Engineer: The target is a papain-family peptidase C1A domain: LSGLTEKHFNPNHFRNWTSKQVSDAPIPSSVDWRKECMVSPVQNQGYCGSCWAFSAVGALEGQMKKKTGSLIPLSPQNLVDCSTNDGNNGCCGGFMTSAYKYIIENGGIDSEQSYPYEEKRGKCRYTSEGKAGECFGFQVLPQGDENILQYIVATVGPISAAINANLRTLHFYEGGVYNDPDCHNYILNHAILIVGYGTDQGEDFWLVKNSWGTGWGEAGYLRLARNNNLCGIAEFAVYPEVNCL

The starting design is a 94-residue minibinder: SENAIDARLNEMLGEGANTDEIVELVRGQSLETVIQILMRMASYLSLLLEGPMKPELERLLEELAKAKNAREAVRIFMKFFDELMRKYREKMAQ

The two are predicted to dock like this:
């Protein structure tokens, strides 16, 4: 346990980060979950601050693929419109953890096809007929531990995470391993999906799916330098659980 | 390493550590490093507890940047932490 009183904190959040241990089992030197058909196409959030919703559905899509064998794109619009009571604020921000809480409480989330993205907050239109995903819990990784993060990416699948994206060099990123030392790790402002990791010419990286369209970066992806907690990549990482106890 | 200090700070805050104990934890670190550790903790707890917004974290950073030593920085952080916990407790009581 974290030692903070459980009466005043969400005990599942604190237990989750204090109870995780790295297995002694070896993991691959590189992982790319796109090769296992666990990652849907890159999307564009547009002029809506919905990165948290895209990050949440991306991780859940991967877990649903592992559970069911089918990759079905899930609806960030469902989260944008329907999760205000869970602490999210539509196009003005939100939390991946609050997104998962919504899905748990609601009993599901609609597919993207059933509930398309509209780039604005609208009325909640969730239907049980459109349900394509479910969530029974979530795990928050230990703060700042890129070794645990690597292990979890290798063994679980795509992982939701937050980063500092408030840099011109990141906004104008065109490719390569991004390694701007000015990308600090202590005010996080953007949510993304970690879909793998690897090494390119001696530079270790995280493989990151963004939600800024395919025209940004490497067809919508970022290779973010690994092992220095660059941009805070390991500060707040989360994944949903799709197997009921 | 800074990761180990972050992890120990988290544990100590959960155990009710005071300013003196946290100052001892960060002994030997530069003031800049202490401020980064404290800011990472503030950001992490804010996300975990679904708490204060980006403007409050930016204000905290402005206040920490004025600190003249680690003890002053820790004291500033503890005020932020106490307020974060007060707001969290109020939210959970509803």
């Amino acid at each position: 346990l974290s030692g903070l009183t459980e009466k005043h904190f969400n005990p599942n959040h604190f237990r989750n980060w204090t109870s995780k241990q790295v297995s002694d089992a070896p993991i691959p030197s590189s992982v790319d979950w796109r090769k296992e058909c666990m990652v849907s196409p890159v999307q564009n959030q547009g002029y809506c601050g919905s990165c948290w919703a895209f990050s949440a559905v991306g991780a859940l899509e991967g877990q649903m693929k592992k559970k069911t064998g089918s990759l079905i794109p899930l609806s960030p619009q469902n989260l944008v419109d329907c999760s205000t009571n869970d602490g999210n604020n539509g196009c003005c921000g939100g939390f991946m953890t609050s997104a998962y809480k919504y899905i748990i409480e609601n009993g599901g989330i609609d597919s993207e096809q059933s509930y398309p993205y509209e780039e604005k907050r609208g009325k909640c239109r969730y239907t049980s007929e459109g349900k394509a995903g479910e969530c029974f819990g979530f795990q928050v990784l230990p703060q700042g531990d890129e070794n645990i993060l690597q292990y979890i990416v290798a063994t679980v699948g795509p992982i939701s995470a937050a980063i500092n994206a408030n840099l011109r060099t990141l906004h104008f990123y065109e490719g390569g391993v991004y390694n701007d030392p000015d990308c600090h790790n202590y005010i996080l402002n953007h949510a993304i999906l970690i879909v793998g990791y690897g090494t390119d010419q001696g530079e270790d990286f995280w493989l990151v799916k963004n939600s800024w369209g395919t025209g940004w970066g490497e067809a919508g992806y970022l290779r973010l330098a690994r092992n220095n907690n660059l941009c805070g990549i390991a500060e707040f990482a989360v994944y949903p659980e799709v197997n009921c106890l | 390493s800074e990761n180990a200090i972050d992890a120990r700070l988290n544990e100590m805050l959960g155990e009710g550590a005071n300013t003196d104990e946290i100052v001892e934890l960060v002994r030997g670190q530069s003031l800049e490093t202490v401020i980064q550790i404290l800011m990472r903790m503030a950001s992490y707890l804010s996300l975990l507890l679904e708490g204060p917004m980006k403007p409050e974290l930016e204000r905290l950073l402005e206040e920490l940047a004025k600190a003249k030593n680690a003890r002053e920085a820790v004291r500033i952080f503890m005020k932020f932490f106490d307020e974060l916990m007060r707001k969290y407790r109020e939210k959970m009581a509803q």

Where do they meet?

Analyst: The structures and binding outcomes here are all computed, not measured. The binder's third helix lies across target Y186, I187, L188, F236 and F95. The loop after it reaches target S98 and K101, and helix 5 meets target H8 and F9.

Engineer: Taking that design as the current lead, what would you expect from the binder substitutions L48F+E50L?

Analyst: Expect much weaker binding. In the lead, L48 on helix 3 rests against target V140, while E50 in the loop hydrogen-bonds to target S98 and forms a salt bridge with K101. Leucine can make neither polar interaction, but the variant has no reliable pose, so the cause is uncertain.

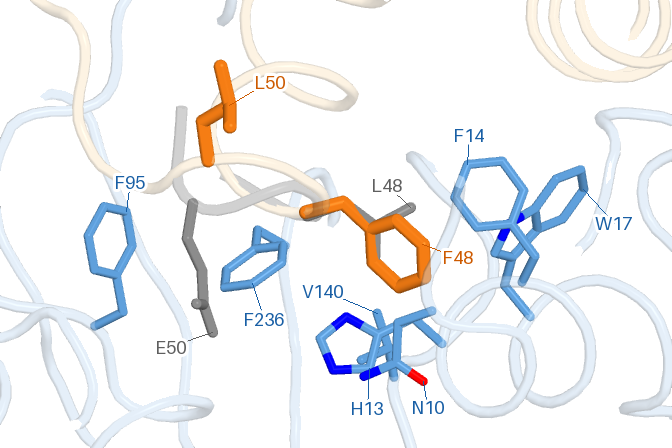
L48F+E50L laid onto the earlier pose near target F95, V140 and F236, with old side chains gray, new ones orange and target residues blue. Throughout, dashed lines are the polar contacts of just the one model drawn; the discussion ignores those that don't recur across predictions.

Engineer: Where does G14Y+M39F land relative to the current lead?

Analyst: Far below it in predicted binding. G14 on helix 1 only grazes target L4, while M39 on helix 3 sits against target Y186 and I187. Both substitutions add bulk, so crowding is possible, though there is no trustworthy complex to inspect.

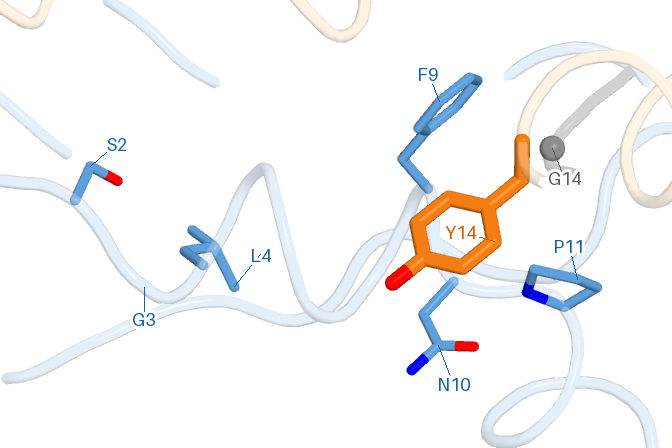
G14Y near target L4, F9 and P11.

Engineer: Imagine a binder differing from the lead only by S43P+L49I. How would its affinity compare?

Analyst: Much lower, as modelled, with no dependable pose. Both positions are on helix 3, where S43 lightly touches target Y186 and I187, and L49 brushes target F9. Proline lacks the backbone hydrogen that a helix relies on, so it may distort this one, although its effect is not isolated.

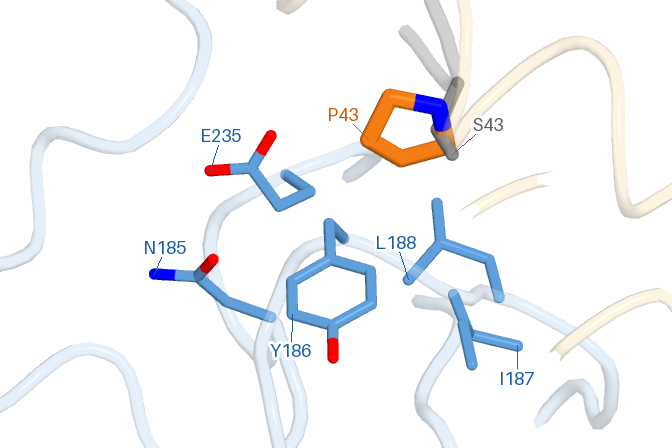
S43P beside target Y186, I187 and L188.

Engineer: Is complex formation favoured or disfavoured by G51V?

Analyst: Strongly favoured in the prediction, and this variant becomes the current lead. The loop glycine has no steady target contact, and valine only skims target F95. However, the pose shifts: neighbouring E50 now nestles against target T97 and S98 and hydrogen-bonds to the S98 backbone, while binder R40 loses its backbone hydrogen bond to target Q143. Valine is less flexible than glycine and may hold the loop in a shape that seats E50 better.

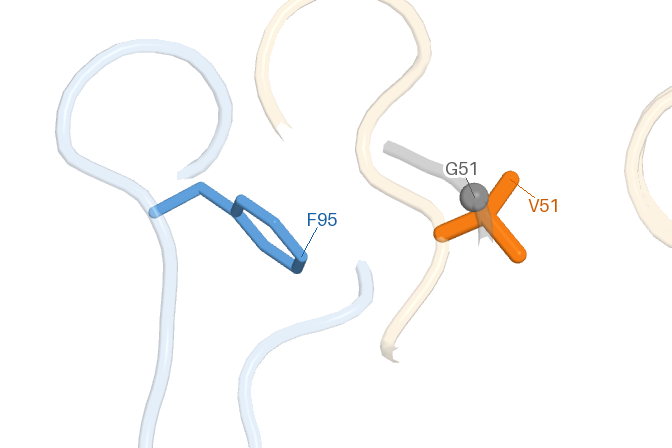
G51V next to target F95.

Engineer: Briefly: Y44S and binding?

Analyst: It is predicted to impair it severely. Y44 on helix 3 lies against target Q143 and F236. Serine keeps Q143 and hydrogen-bonds to target R15, but loses F236, and binder L48 comes away from target V140 and F236. The ring probably supports a hydrophobic cluster that the new contacts cannot replace.

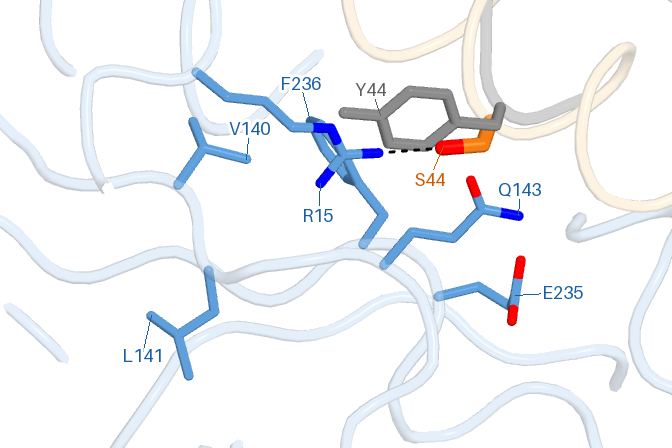
Y44S among target R15, Q143 and F236.

Engineer: What would you expect from N10Y+S46M?

Analyst: Expect roughly unchanged binding, so the lead stays. On helix 1, position 10 trades contact with target P11 for F9 and F14. On helix 3, position 46 only brushes target F95 with either side chain. Binder R40 regains its bond to target Q143 and binder L57 meets target I187, without a net benefit.

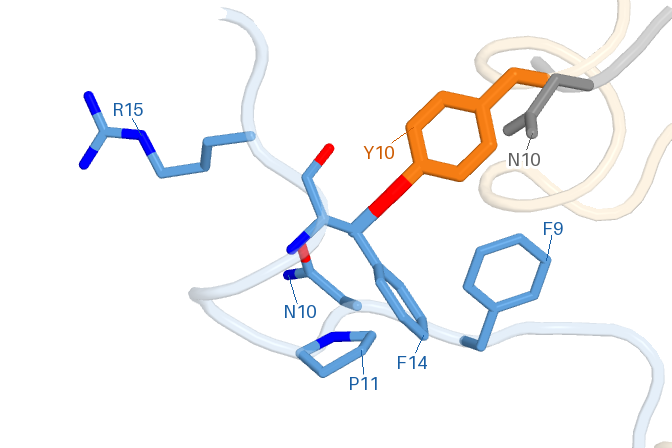
N10Y near target F9, P11 and F14.

Engineer: Where does E11L+E50L land?

Analyst: Far below the lead, by prediction. Position 11 on helix 1 goes from no steady contact to glancing ones with target P11, N12 and R15. At position 50, leucine keeps target F95 but gives up the hydrogen bonds to T97 and S98 and the salt bridge with K101. Losing that polar network is the likelier cause.

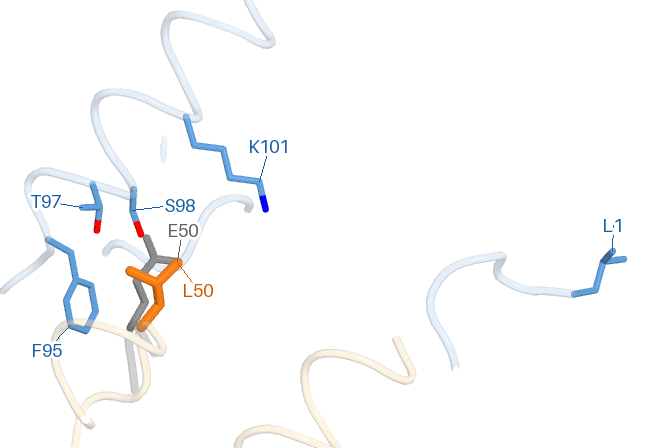
E50L facing target F95, T97, S98 and K101.

Engineer: Imagine the lead with Q36N+M41S. How does its affinity compare?

Analyst: Predicted affinity is higher, and both substitutions join G51V in the current lead. Each shortens a side chain on helix 3. N36 touches target Y186 less than glutamine does, and position 41 stays at the fringe of target Q143. Binder N10 gains a hydrogen bond to that same Q143, which may help, but the contacts at the substituted positions do not explain the gain.

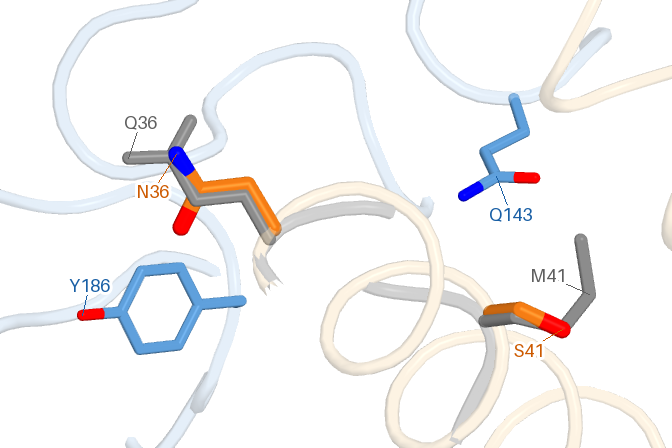
Q36N+M41S with target Q143 and Y186.

Engineer: Does L48F+E50K favour or disfavour the complex?

Analyst: It disfavours it, as modelled. Position 48 leaves target V140 and F236 for F14. Lysine at 50 still lies against target F95, T97 and S98, but the hydrogen bonds and salt bridge are gone, and its positive charge is a poor match for target K101. Either substitution could contribute.

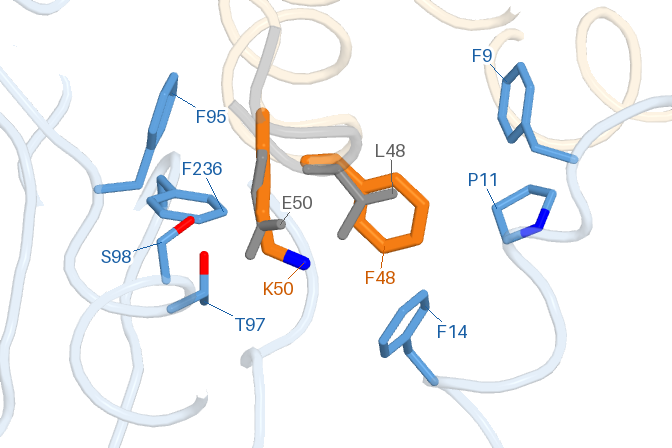
L48F+E50K near target F14, F95, T97 and S98.

Engineer: Briefly: D6V+R89D and binding?

Analyst: Predicted binding improves, and this becomes the current lead. D6 on helix 1 puts a negative charge near target E235; valine removes it and just reaches target Q143. On helix 5, R89 has a salt bridge with target E6, whereas D89 has no steady partner. Elsewhere, binder N3 meets target G144, binder N36 settles against target Y186, and binder G14 gains a backbone-to-backbone hydrogen bond with target F9. Relief of repulsion is plausible, but neither substitution appears alone.

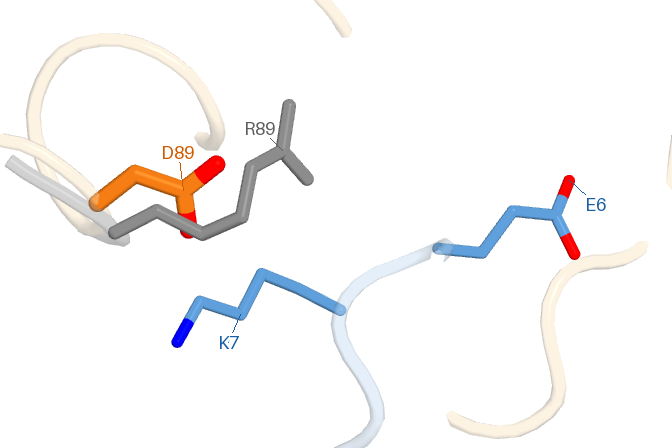
R89D near target E6 and K7.

Engineer: What would you expect if L48I+E50D were applied?

Analyst: Expect weaker binding, likely. Position 48 moves from target P11, its partner in this lead, to F14 and V140, and binder Y44 loses target F236. Aspartate at 50 keeps hydrogen bonds to target T97 and S98 and the K101 salt bridge, but loses its close packing against all three and the bond to the S98 backbone. Its shorter reach may matter, as may the disturbance around Y44.

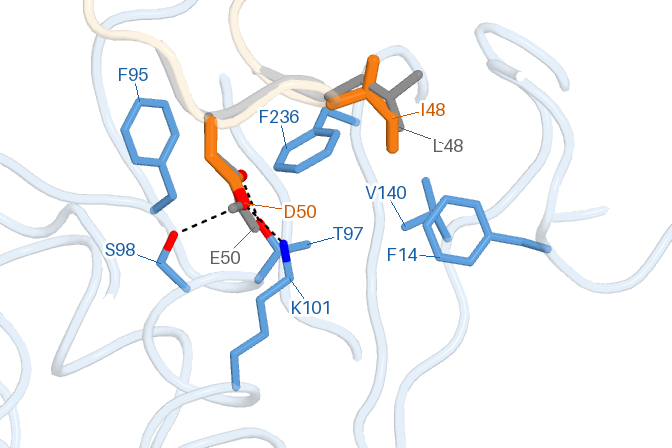
L48I+E50D with target F14, T97, S98, K101 and V140.

Engineer: Where does E11L+L48Y land relative to the lead?

Analyst: On par in the prediction, and it is not carried forward. L11 gives up glutamate's hydrogen bond to target N12, and Y48 exchanges target P11 for faint contact with V140 and F236. Binder G14 also loses its bond to target F9, so these contacts seem dispensable. Tolerance of E11L here also points to E50L as the problem in their earlier pairing.

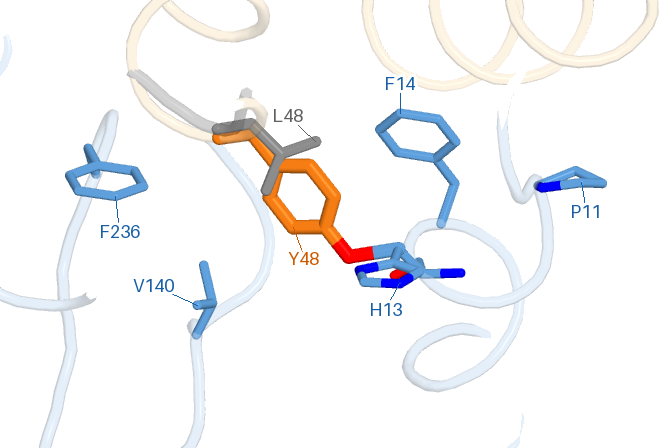
L48Y near target P11, V140 and F236.

Engineer: Imagine changing only G14Y+M85W. What happens to affinity?

Analyst: Computed affinity is comparable, and the lead stands. G14 uses its backbone to hydrogen-bond with target H8 and F9; tyrosine instead lies against target F9, N10 and P11, perhaps an even trade. On helix 5, W85 keeps methionine's contact with target F9 but loses K7.

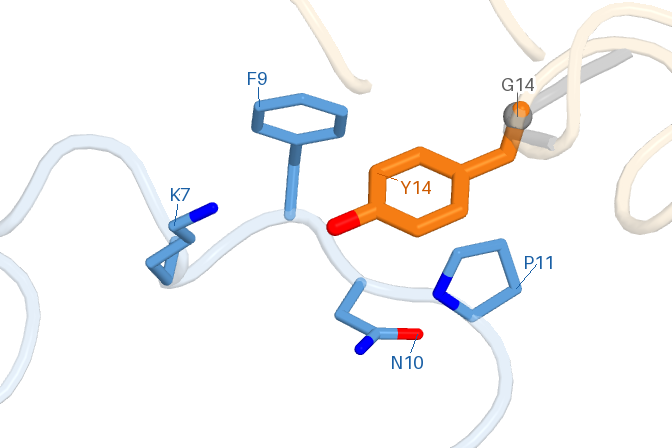
G14Y beside target F9, N10 and P11.

Engineer: Is complex formation favoured or disfavoured by R40A+L47F?

Analyst: Heavily disfavoured, according to the prediction. Both lie on helix 3. Alanine keeps the backbone bond to target Q143 but loses arginine's contact with N185 and salt bridge with E235. F47 retains leucine's target partners, F95, L188 and F236, and adds A162, while binder S43 loses target Y186. The missing charge, an overfilled pocket, or both could be responsible.

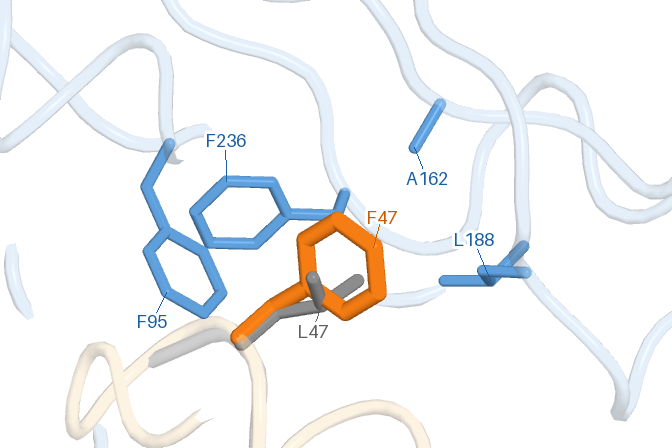
L47F among target F95, A162, L188 and F236.

Engineer: Briefly: N3T+E50N and binding?

Analyst: No appreciable effect is predicted, so the lead is unchanged. On helix 1, T3 still touches target G144 but no longer bonds to its backbone. N50 loses the salt bridge and some packing, yet hydrogen-bonds to target T97, S98 and K101. This suggests that position 50 can do without a charge if it still bonds to that polar patch.

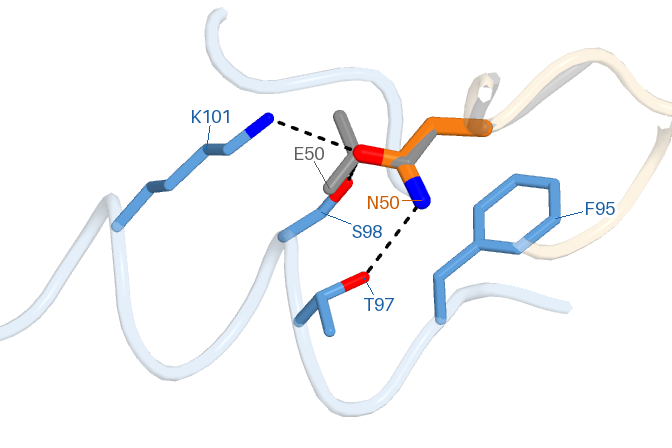
E50N facing target F95, T97, S98 and K101.

Engineer: What would you expect from V6W+L47I?

Analyst: Expect far weaker binding. W6 presses more closely against target Q143, while binder N3 loses target G144 and binder N10 loses its bond to Q143. I47 touches the same target residues as leucine: F95, L188 and F236. Tryptophan may displace helix 1, or isoleucine's branching near the backbone may fit poorly; the pair cannot distinguish these.

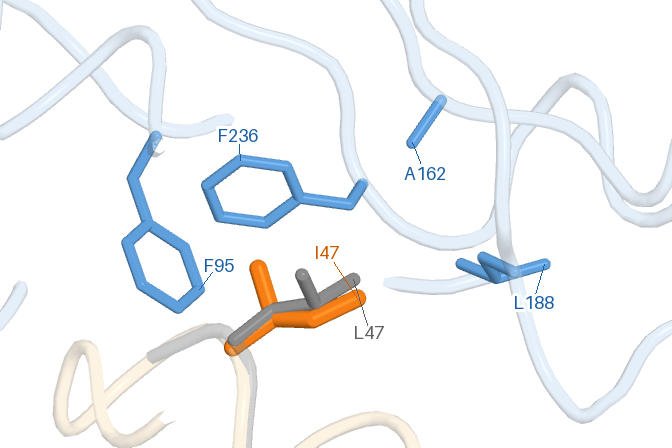
L47I among target F95, L188 and F236.

Engineer: Where does M85W alone land?

Analyst: Level with the lead in predicted binding, so methionine stays. Both side chains rest on target K7 and F9. That surface appears to accept a larger hydrophobic group without rewarding it.

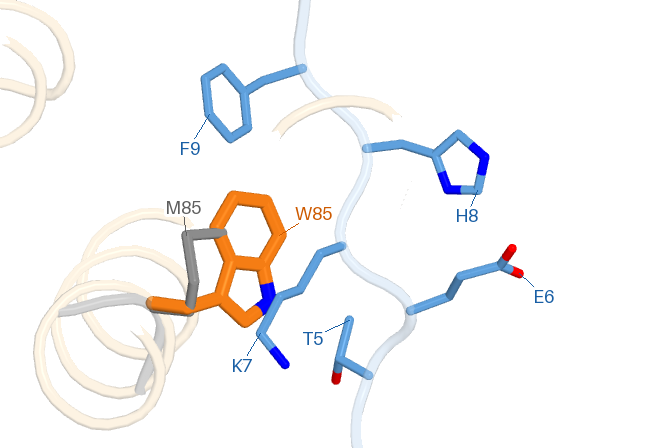
M85W beside target K7 and F9.

Engineer: Imagine the lead carrying R40Y+D89E. How would its affinity compare?

Analyst: It is predicted to be much lower. Position 89 has no steady target contact with either acid. Y40 keeps the backbone bond to target Q143, hydrogen-bonds to N185 and lies against N185, Y186 and E235, but cannot form the salt bridge. Binder S43 also switches its hydrogen bond from the backbone of target I187 to that of Y186. With the alanine variant, this suggests that arginine's charge matters, though both have a second substitution.

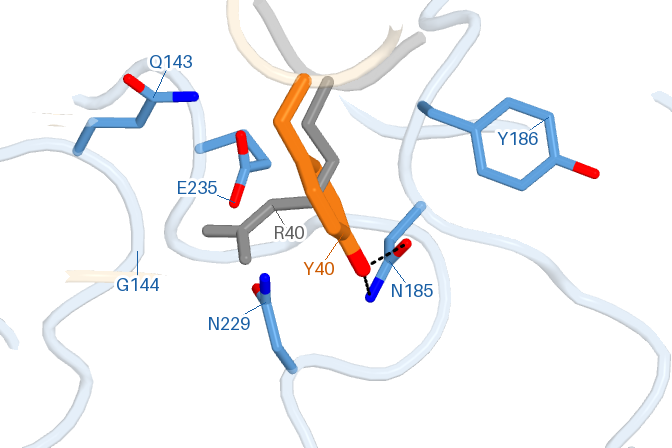
R40Y near target Q143, N185, Y186 and E235.

Engineer: Which design is best overall?

Analyst: The one carrying D6V+Q36N+M41S+G51V+R89D, which has a confidently modelled interface and is predicted to bind far better than the start. Its sequence is: SENAIVARLNEMLGEGANTDEIVELVRGQSLETVINILMRSASYLSLLLEVPMKPELERLLEELAKAKNAREAVRIFMKFFDELMRKYDEKMAQ

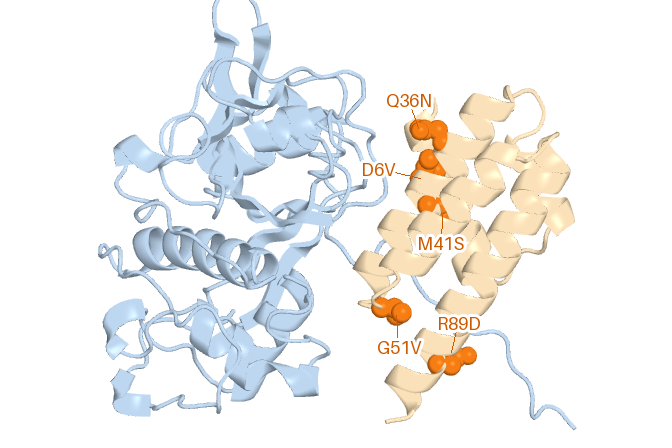
The final complex, with the target pale blue, the binder pale orange and side chains that differ from the start as orange spheres.

Engineer: What does this target want from a binder?

Analyst: The predictions favour a hydrophobic face on helix 3, with the ring of Y44 against target Q143 and F236, L47 among target F95, L188 and F236, and M39 on target Y186 and I187. Polar anchors flank it: arginine at 40 for target E235, and glutamate or asparagine at 50 for target T97, S98 and K101. They also favour valine over glycine at binder position 51, and the pairs Q36N+M41S and D6V+R89D. Binder positions 10, 11 and 85 appear more forgiving.

The clearest thing to avoid in the binder is shrinking Y44 to serine. With less certainty, because the evidence comes from pairs, the predictions argue against proline in helix 3, phenylalanine at 39, losing the positive charge at 40, phenylalanine or isoleucine at 47, leucine, lysine or aspartate at 50, and an acidic side chain facing target E235.